The starting design was a 76-residue helical minibinder, modelled against a MarR family transcriptional regulator from the Terrabacteria group.

Target sequence: MSRGERNRAEVVAALMDGLRQSSTASVMLSQAVASRLGINPADLEALELLHRTGPVTAGTLAEATGLTTGAITGMVDRLERAGFARRERDPVDRRRVYIRADGQAGEQAIAPLFASMARAMVALCAEYRDEELALLADFITRANALTIDETTKLRQEPRPPGDGDLPTPG

Starting binder: SYFLEIKILRQIDPKLAVKKMAEPYKEEAKELFKLFKKGKIDVEEFKKRQGKLIVFGKFASKFALENPEEYEEIFE

Backbone model:
Amino acid sequence: MSRGERNRAEVVAALMDGLRQSSTASVMLSQAVASRLGINPADLEALELLHRTGPVTAGTLAEATGLTTGAITGMVDRLERAGFARRERDPVDRRRVYIRADGQAGEQAIAPLFASMARAMVALCAEYRDEELALLADFITRANALTIDETTKLRQEPRPPGDGDLPTPG
Amino acid sequence: SYFLEIKILRQIDPKLAVKKMAEPYKEEAKELFKLFKKGKIDVEEFKKRQGKLIVFGKFASKFALENPEEYEEIFE
Repeated sequence: MSRGERNRAEVVAALMDGLRQSSTASVMLSQAVASRLGINPADLEALELLHRTGPVTAGTLAEATGLTTGAITGMVDRLERAGFARRERDPVDRRRVYIRADGQAGEQAIAPLFASMARAMVALCAEYRDEELALLADFITRANALTIDETTKLRQEPRPPGDGDLPTPG
Repeated sequence: SYFLEIKILRQIDPKLAVKKMAEPYKEEAKELFKLFKKGKIDVEEFKKRQGKLIVFGKFASKFALENPEEYEEIFE
């Protein structure tokens, strides 16, 4: 086959392999960034959430991360010691505490870590026409949504092992 | 990564990048710029407070100072 006549199965396989490798690469990136910042990957994930969504309660962080309240306390302590976040009291209800990211610390520590990759990605995008980028964005968005929906189905309570593994009569 | 996305957008569409950075702090960012425009704080104080408020605040401050009308549109 000529280089320009890839069959459908090869293209679909390349797309699926690319999605799988992209997931792995994203984990590797997060681990590398967290290491450079002196925090763990879960701390980095929480920090990104704080910058993306604004201040949140510890309960919201627990829900978003799946961590216990005790684990969240340790995480916030680590982020505060590193200067990336701080606790602040709600001015209306002083019993309510929010966690807020520090933008200056984020700019000084985090922004330089992405400079090279951002330039490389901009250069990569420039190799494509606008309609090609739009098609790629559409596919990736729909594939991610489909994956999330199917993950929800898999997380429905599995049948108990006892129901599927009948005991020997006795 | 949120941080990577913003770094890329800064190079492609600065207004969209600043909008995304300011969105979770929209009311605070709006009031801060209002204080600056009214002369209640100078440019160095504006840069300092914006920097603490928003990740990549130096970029956001530069955009606001160079494109004040476009910056205000972010809050509409």

The binder's first helix lay across two helical stretches of the target, with Phe3 against the target's Glu48, His51, Ile110 and Phe114, and Leu4 against its Phe114, Met117 and Ala118. From the binder's third helix, Tyr25 hydrogen-bonded to the backbone of target Leu50, and Glu28 formed a salt bridge with target Arg100. Binder residues 51 to 58, spanning a loop between the fourth and fifth helices, followed the target from Asp102 to Ala111, largely through backbone hydrogen bonds.

All structures and binding outcomes here were computed, not measured. Each variant was built on the running best, initially the starting design, and compared with it.

The first variant, F3Y+E28M+K52R+K58R, was predicted to bind more weakly than the running best. The binder's Tyr3 added a hydrogen bond to target His51, and Arg58 added a salt bridge to target Glu107. However, Met28 could not pair with the target's Arg100, and the binder's Arg52 sat near the like-charged target Arg86. Those costs may have outweighed the new bonds.

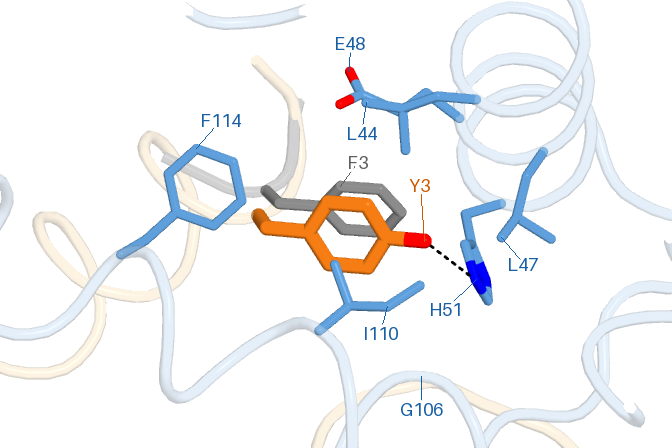
F3Y near target Glu48, His51, Ile110 and Phe114, with the old side chain in gray, the new one in orange and target residues in blue. In every panel, a dashed line is a polar contact in that particular model; the text counts only contacts that most of the models share.

For F3N+L4R+G51P+K58M, the prediction was a large loss. The variant could not be placed reliably on the target, so its contacts are unknown. It put polar side chains where the binder's Phe3 and Leu4 had covered a hydrophobic patch, and a proline where Gly51 had made a backbone hydrogen bond. Any of these could have hurt.

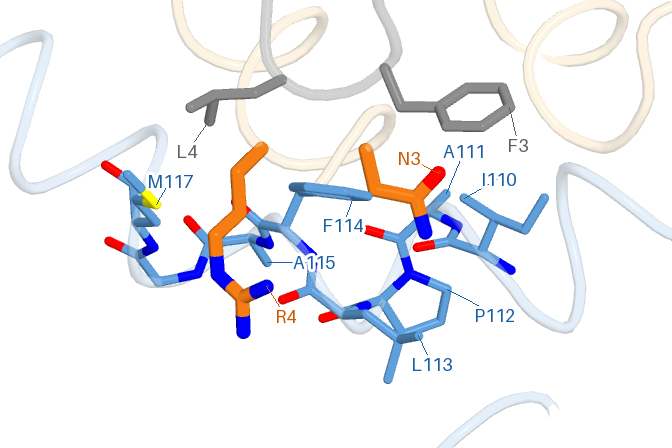
F3N+L4R laid onto the earlier design's pose, beside target residues Ile110 to Met117.

With L4E+F59Y introduced, binding was expected to weaken sharply. Again, no dependable binding arrangement emerged. The binder's Phe59 had only grazed target Glu107, so the likelier culprit was Glu4, which would bring a charge against the target's nonpolar Phe114, Met117 and Ala118.

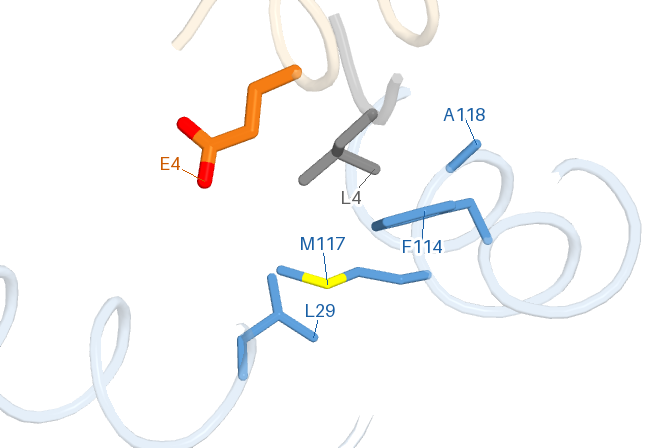
L4E laid onto the earlier design's pose, near target Leu29, Phe114, Met117 and Ala118.

The E28G variant was a weaker predicted binder than the running best. Glycine removed the salt bridge to target Arg100, and the binder also lost polar bonds from Tyr25, Gly51 and Lys52. Glycine tends to destabilize helices, so a looser third helix may have mattered alongside the missing charge.

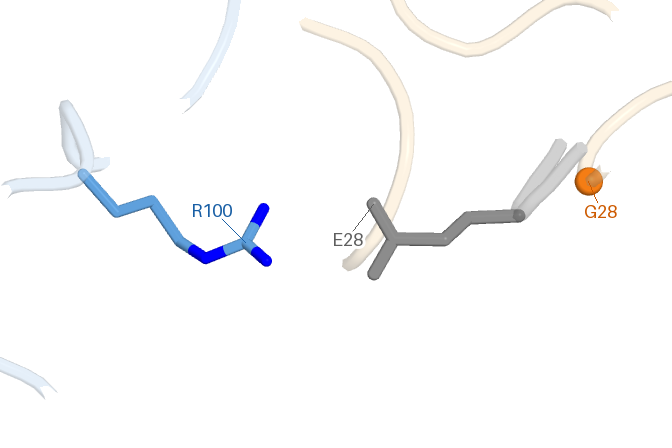
E28G beside the target's Arg100.

Y2F+E28K+I54W+V55I left predicted binding about the same. The binder's Phe2 kept the tyrosine's contacts, Trp54 stayed peripheral, and Ile55 additionally reached target Glu107. Surprisingly, Lys28 was tolerated beside the target's positive Arg100, even as Tyr25 and Lys52 lost polar bonds. The contacts do not explain this well. Either the other mutations compensated or the salt bridge was dispensable.

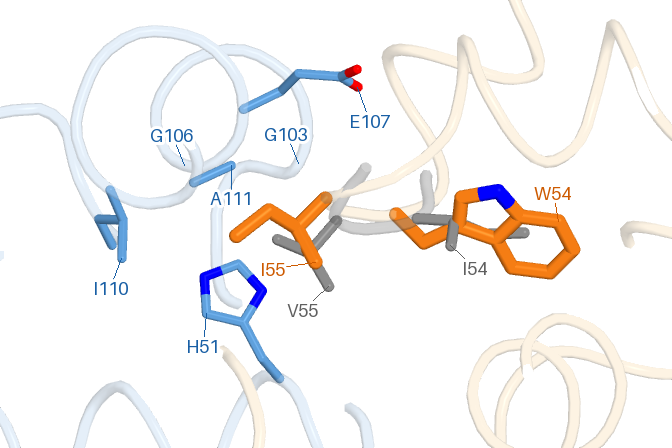
V55I and I54W near target His51, Gly103, Gly106 and Glu107.

The computed call for V55L was a gain. The binder's Leu55 still rested against target His51, while Phe56 took over the contact with target Gly106. Binder Phe3 now also reached the target's Leu44 and Leu47, although Ser1 and Lys7 each gave up a contact. The leucine may have helped indirectly, by letting Phe3 settle further among hydrophobic side chains. V55L was carried forward.

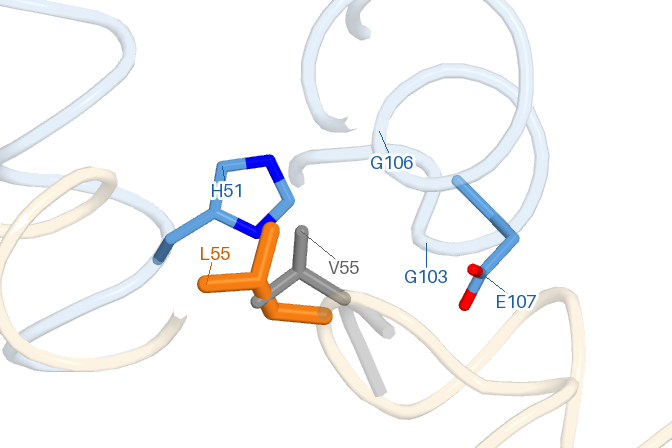
V55L near target His51, Gly103, Gly106 and Glu107.

With K58R alone, binding was expected to stay about the same. Like the lysine, the binder's Arg58 leaned against target Glu107 without forming a salt bridge. Exchanging these long, positive side chains changed little, and the lysine stayed.

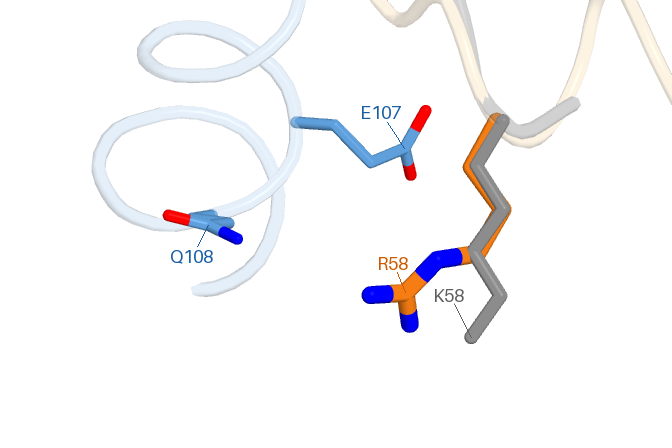
K58R beside target Glu107 and Gln108.

The K7Q+G51N variant was a stronger predicted binder than the running best. The binder's Gln7 kept touching target Ala111 and Phe114, let go of Ala118, and gained a hydrogen bond to the backbone of Ala111. A neutral amide plausibly suits this mostly nonpolar surface better than a charge. Binder Asn51 retained the glycine's backbone bond with target Gln104 and may have steadied its own helix. Neither mutation was tested alone, and both joined the running best.

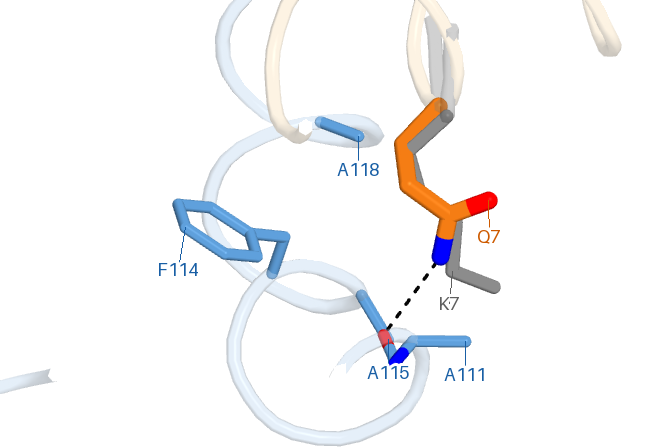
K7Q near target Ala111, Phe114, Ala115 and Ala118.

A22P left modelled binding essentially unchanged. The binder's Ala22 had made no lasting contact, whereas the proline reached target Arg52 and Thr53. Meanwhile, binder Pro24 lost its contact with that arginine, and Ser1 lost its hydrogen bond to target Glu48. The changes seem to have cancelled, and the variant was not kept.

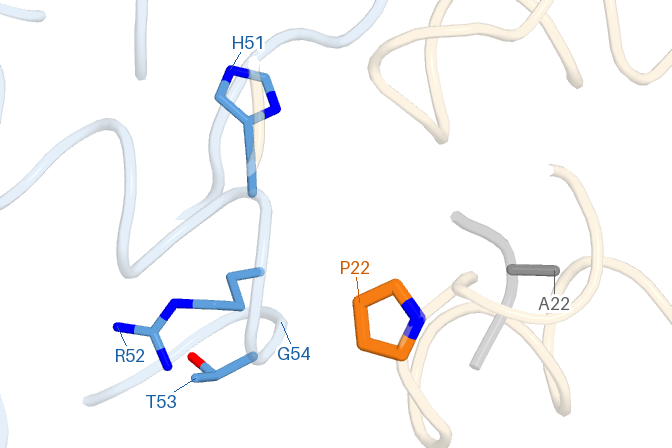
A22P near target His51 to Gly54, with the old binder laid onto the new pose.

For I8V+A22P+K58S+F59L, the prediction was a gain. The binder's Ser58 kept a backbone hydrogen bond to target Glu107 and added another from its side chain, as a short hydroxyl beside a carboxylate can. Val8 held target Ala118 but no longer reached Met121, while binder Gln11 gained contact with the target's Ala118 and Arg119. Pro22 met target Arg52, Leu59 stayed marginal, and Gln7 lost its hydrogen bond. The serine is a plausible contributor, but the credit cannot be divided. All four mutations were carried forward.

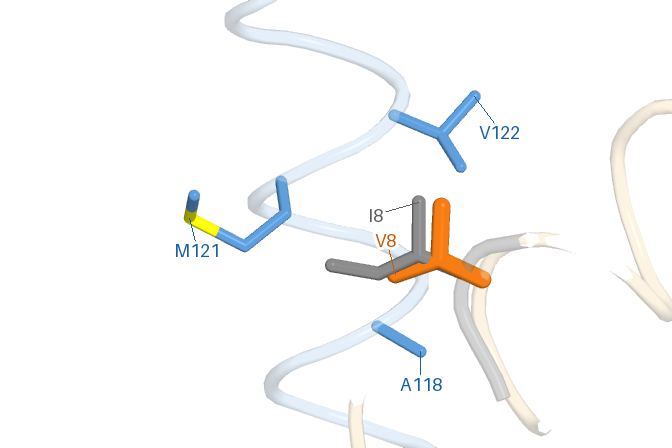
I8V near target Ala118, Met121 and Val122.

With L4V+G57K, binding was expected to weaken greatly. The binder's shorter Val4 no longer reached target Ala118, and Phe3 slipped away from the target's Leu44 and Leu47. Lys57 pressed against target Glu107, which the glycine had only brushed, but formed no salt bridge. An underfilled patch, crowding at position 57, or both could account for the result.

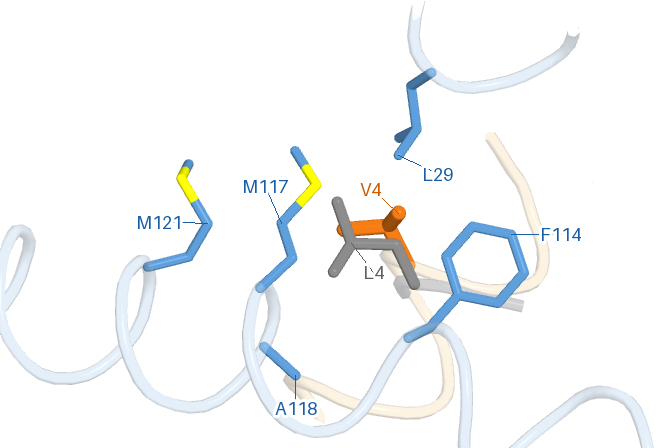
L4V near target Leu29, Phe114, Met117, Ala118 and Met121.

The P22Y+Y25L+L55Q+L59W variant was a far weaker predicted binder. Leu25 lacked the tyrosine's hydrogen bond to the backbone of target Leu50, along with its hold on His51 and Gly54. Binder Gln55 also left target His51, Tyr22 found no partner, and Trp59 stayed at the fringe. A salt bridge that had by now formed between binder Arg10 and target Glu107 disappeared too. Stripping contacts from around the target's His51 probably contributed.

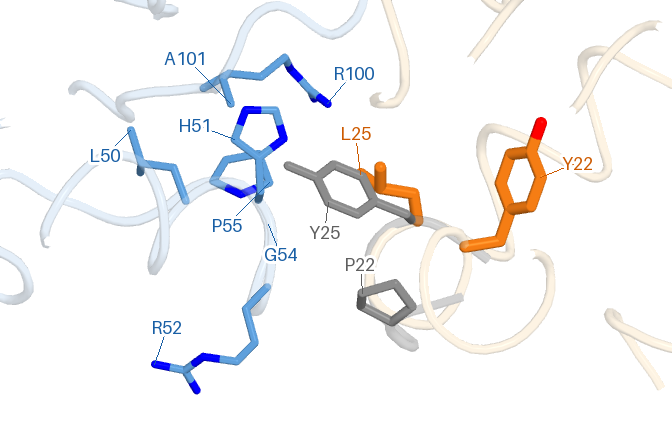
Y25L and P22Y near target Leu50, His51, Arg52, Gly54, Pro55 and Arg100.

L4I+Y25H+K52A+F56R weakened predicted binding relative to the running best. The binder's Ile4 missed target Ala118, and His25 touched only target Gly54, apparently too short to bond as the tyrosine had. Ala52 kept its backbone bond with target Gly103 but surrendered the salt bridge to Asp102. Arg56 hardly engaged the target, and Ser58 lost its bonds to target Glu107. With such scattered losses, no single mutation could be blamed.

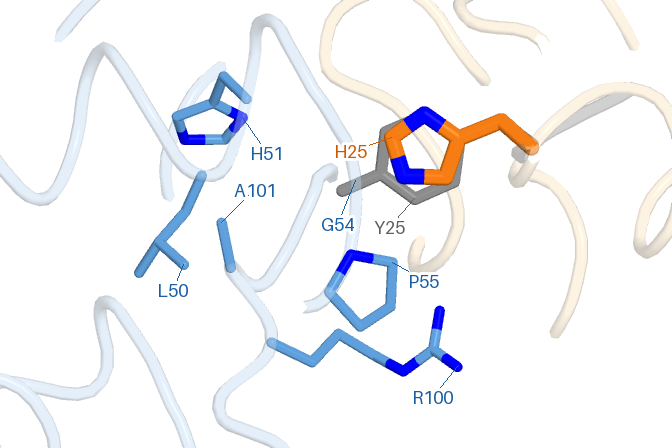
Y25H near target Leu50, His51, Gly54, Pro55 and Arg100.

The computed call for L4I+V8T+Q11I+E28W was a heavy loss. The binder's Ile4 touched target Leu29 instead of Ala118, Thr8 also drew back from Ala118, and Ile11 simply matched the glutamine's contacts. Trp28 traded the salt bridge with target Arg100 for contact with Pro55. As in the other variants with valine or isoleucine at position 4, binder Phe3 lost target Leu47, suggesting that branching close to the backbone unsettles this helix's fit.

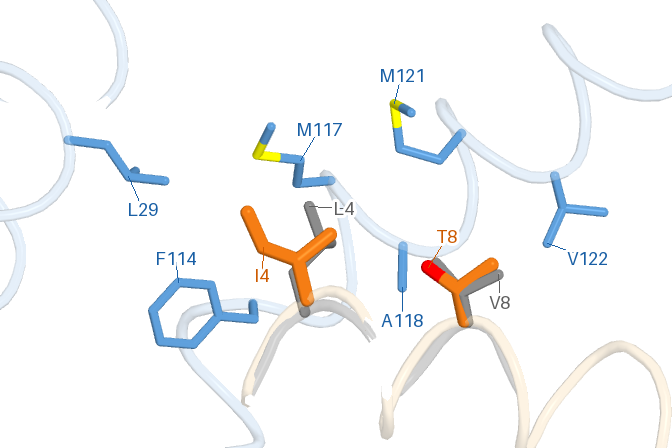
L4I and V8T near target Leu29, Phe114, Met117, Ala118, Met121 and Val122.

With R10V+P22Y+I54N+S58H introduced, binding was expected to weaken. The binder's Val10 lost the salt bridge to target Glu107, and His58 lay against that glutamate without the serine's hydrogen bonds. Tyr22 again made no stable contact, and Asn54 only skimmed the target. Depriving Glu107 of its polar partners is a reasonable, though unisolated, explanation.

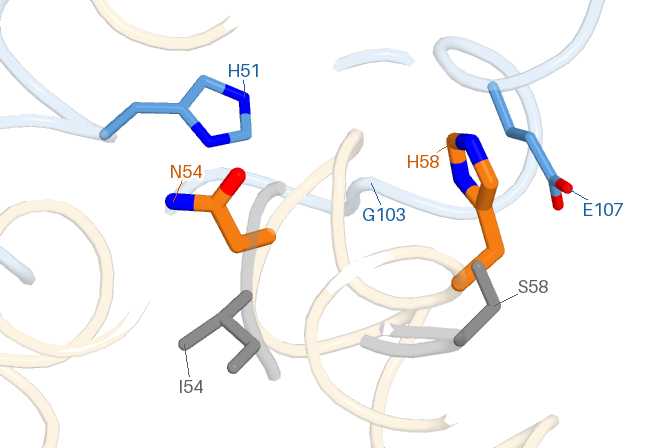
S58H and I54N near target His51, Gly103 and Glu107.

The S58T variant was predicted to bind about as well as the running best. The binder's Thr58 preserved both the backbone and side-chain hydrogen bonds to target Glu107 and added some packing, to no evident benefit. Either small hydroxyl side chain seemed to serve, and the serine stayed.

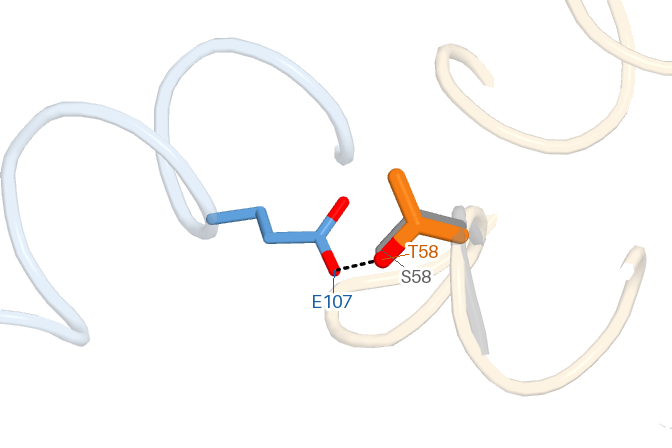
S58T beside the target's Glu107.

G57Q sharply weakened predicted binding. The binder's Gln57 pushed up against target Glu107, and neighboring Ser58 lost its backbone hydrogen bond to that residue. This mutation stood alone, and together with the earlier lysine variant it suggests that position 57 needs glycine, either for its small size or for the backbone shapes it allows.

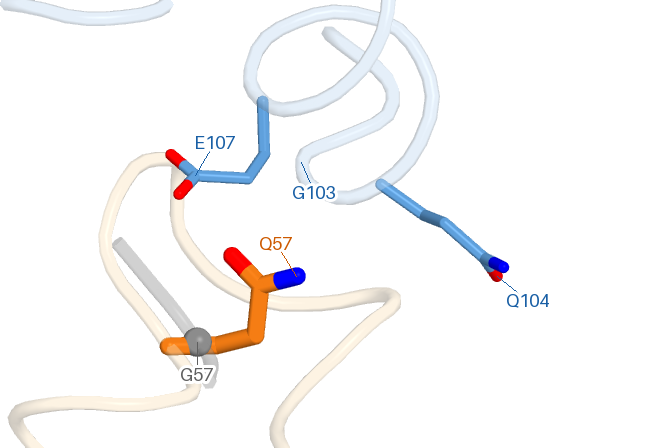
G57Q near target Gly103, Gln104 and Glu107.

The best design overall therefore carried K7Q+I8V+A22P+G51N+V55L+K58S+F59L. It was predicted to bind far better than the starting design, with a confidently modelled interface.

Final binder: SYFLEIQVLRQIDPKLAVKKMPEPYKEEAKELFKLFKKGKIDVEEFKKRQNKLILFGSLASKFALENPEEYEEIFE

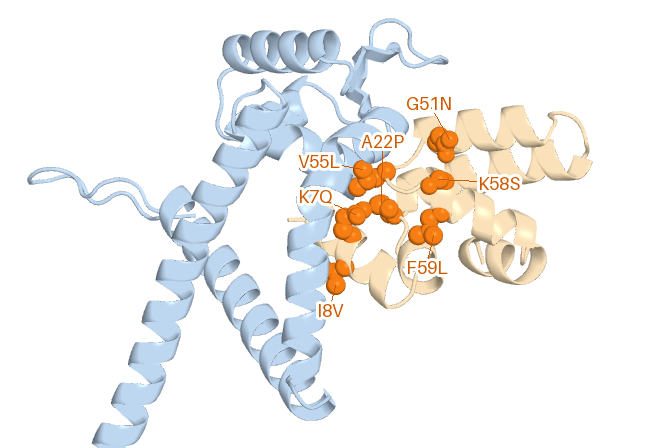
The final complex, with the target in pale blue, the binder in pale orange and side chains that differ from the start as orange spheres.

Against this target, the predictions favor a hydrophobic anchor on the binder's first helix: Phe3 among the target's Leu44, Leu47, Ile110 and Phe114, and Leu4 across its Phe114, Met117 and Ala118. Every variant that made position 4 charged or branched near the backbone fared worse, though always alongside other mutations. Around the target's His51, the favored binder residues are leucine at 55, the only improvement isolated by a single mutation, and tyrosine at 25, long enough to bond to the target's backbone.

The predictions also favor polar partners for the target's Glu107, namely binder Arg10 and a serine or threonine at 58, with glycine kept at 57. The best design pairs binder Lys52 with target Asp102 and binder Glu28 with target Arg100, although a lysine at 28 was tolerated in one combination. Glutamine at 7 and asparagine at 51 are supported only as a pair. The main things to avoid are polar or charged groups in the hydrophobic anchor, glycine at 28, and a long side chain at 57.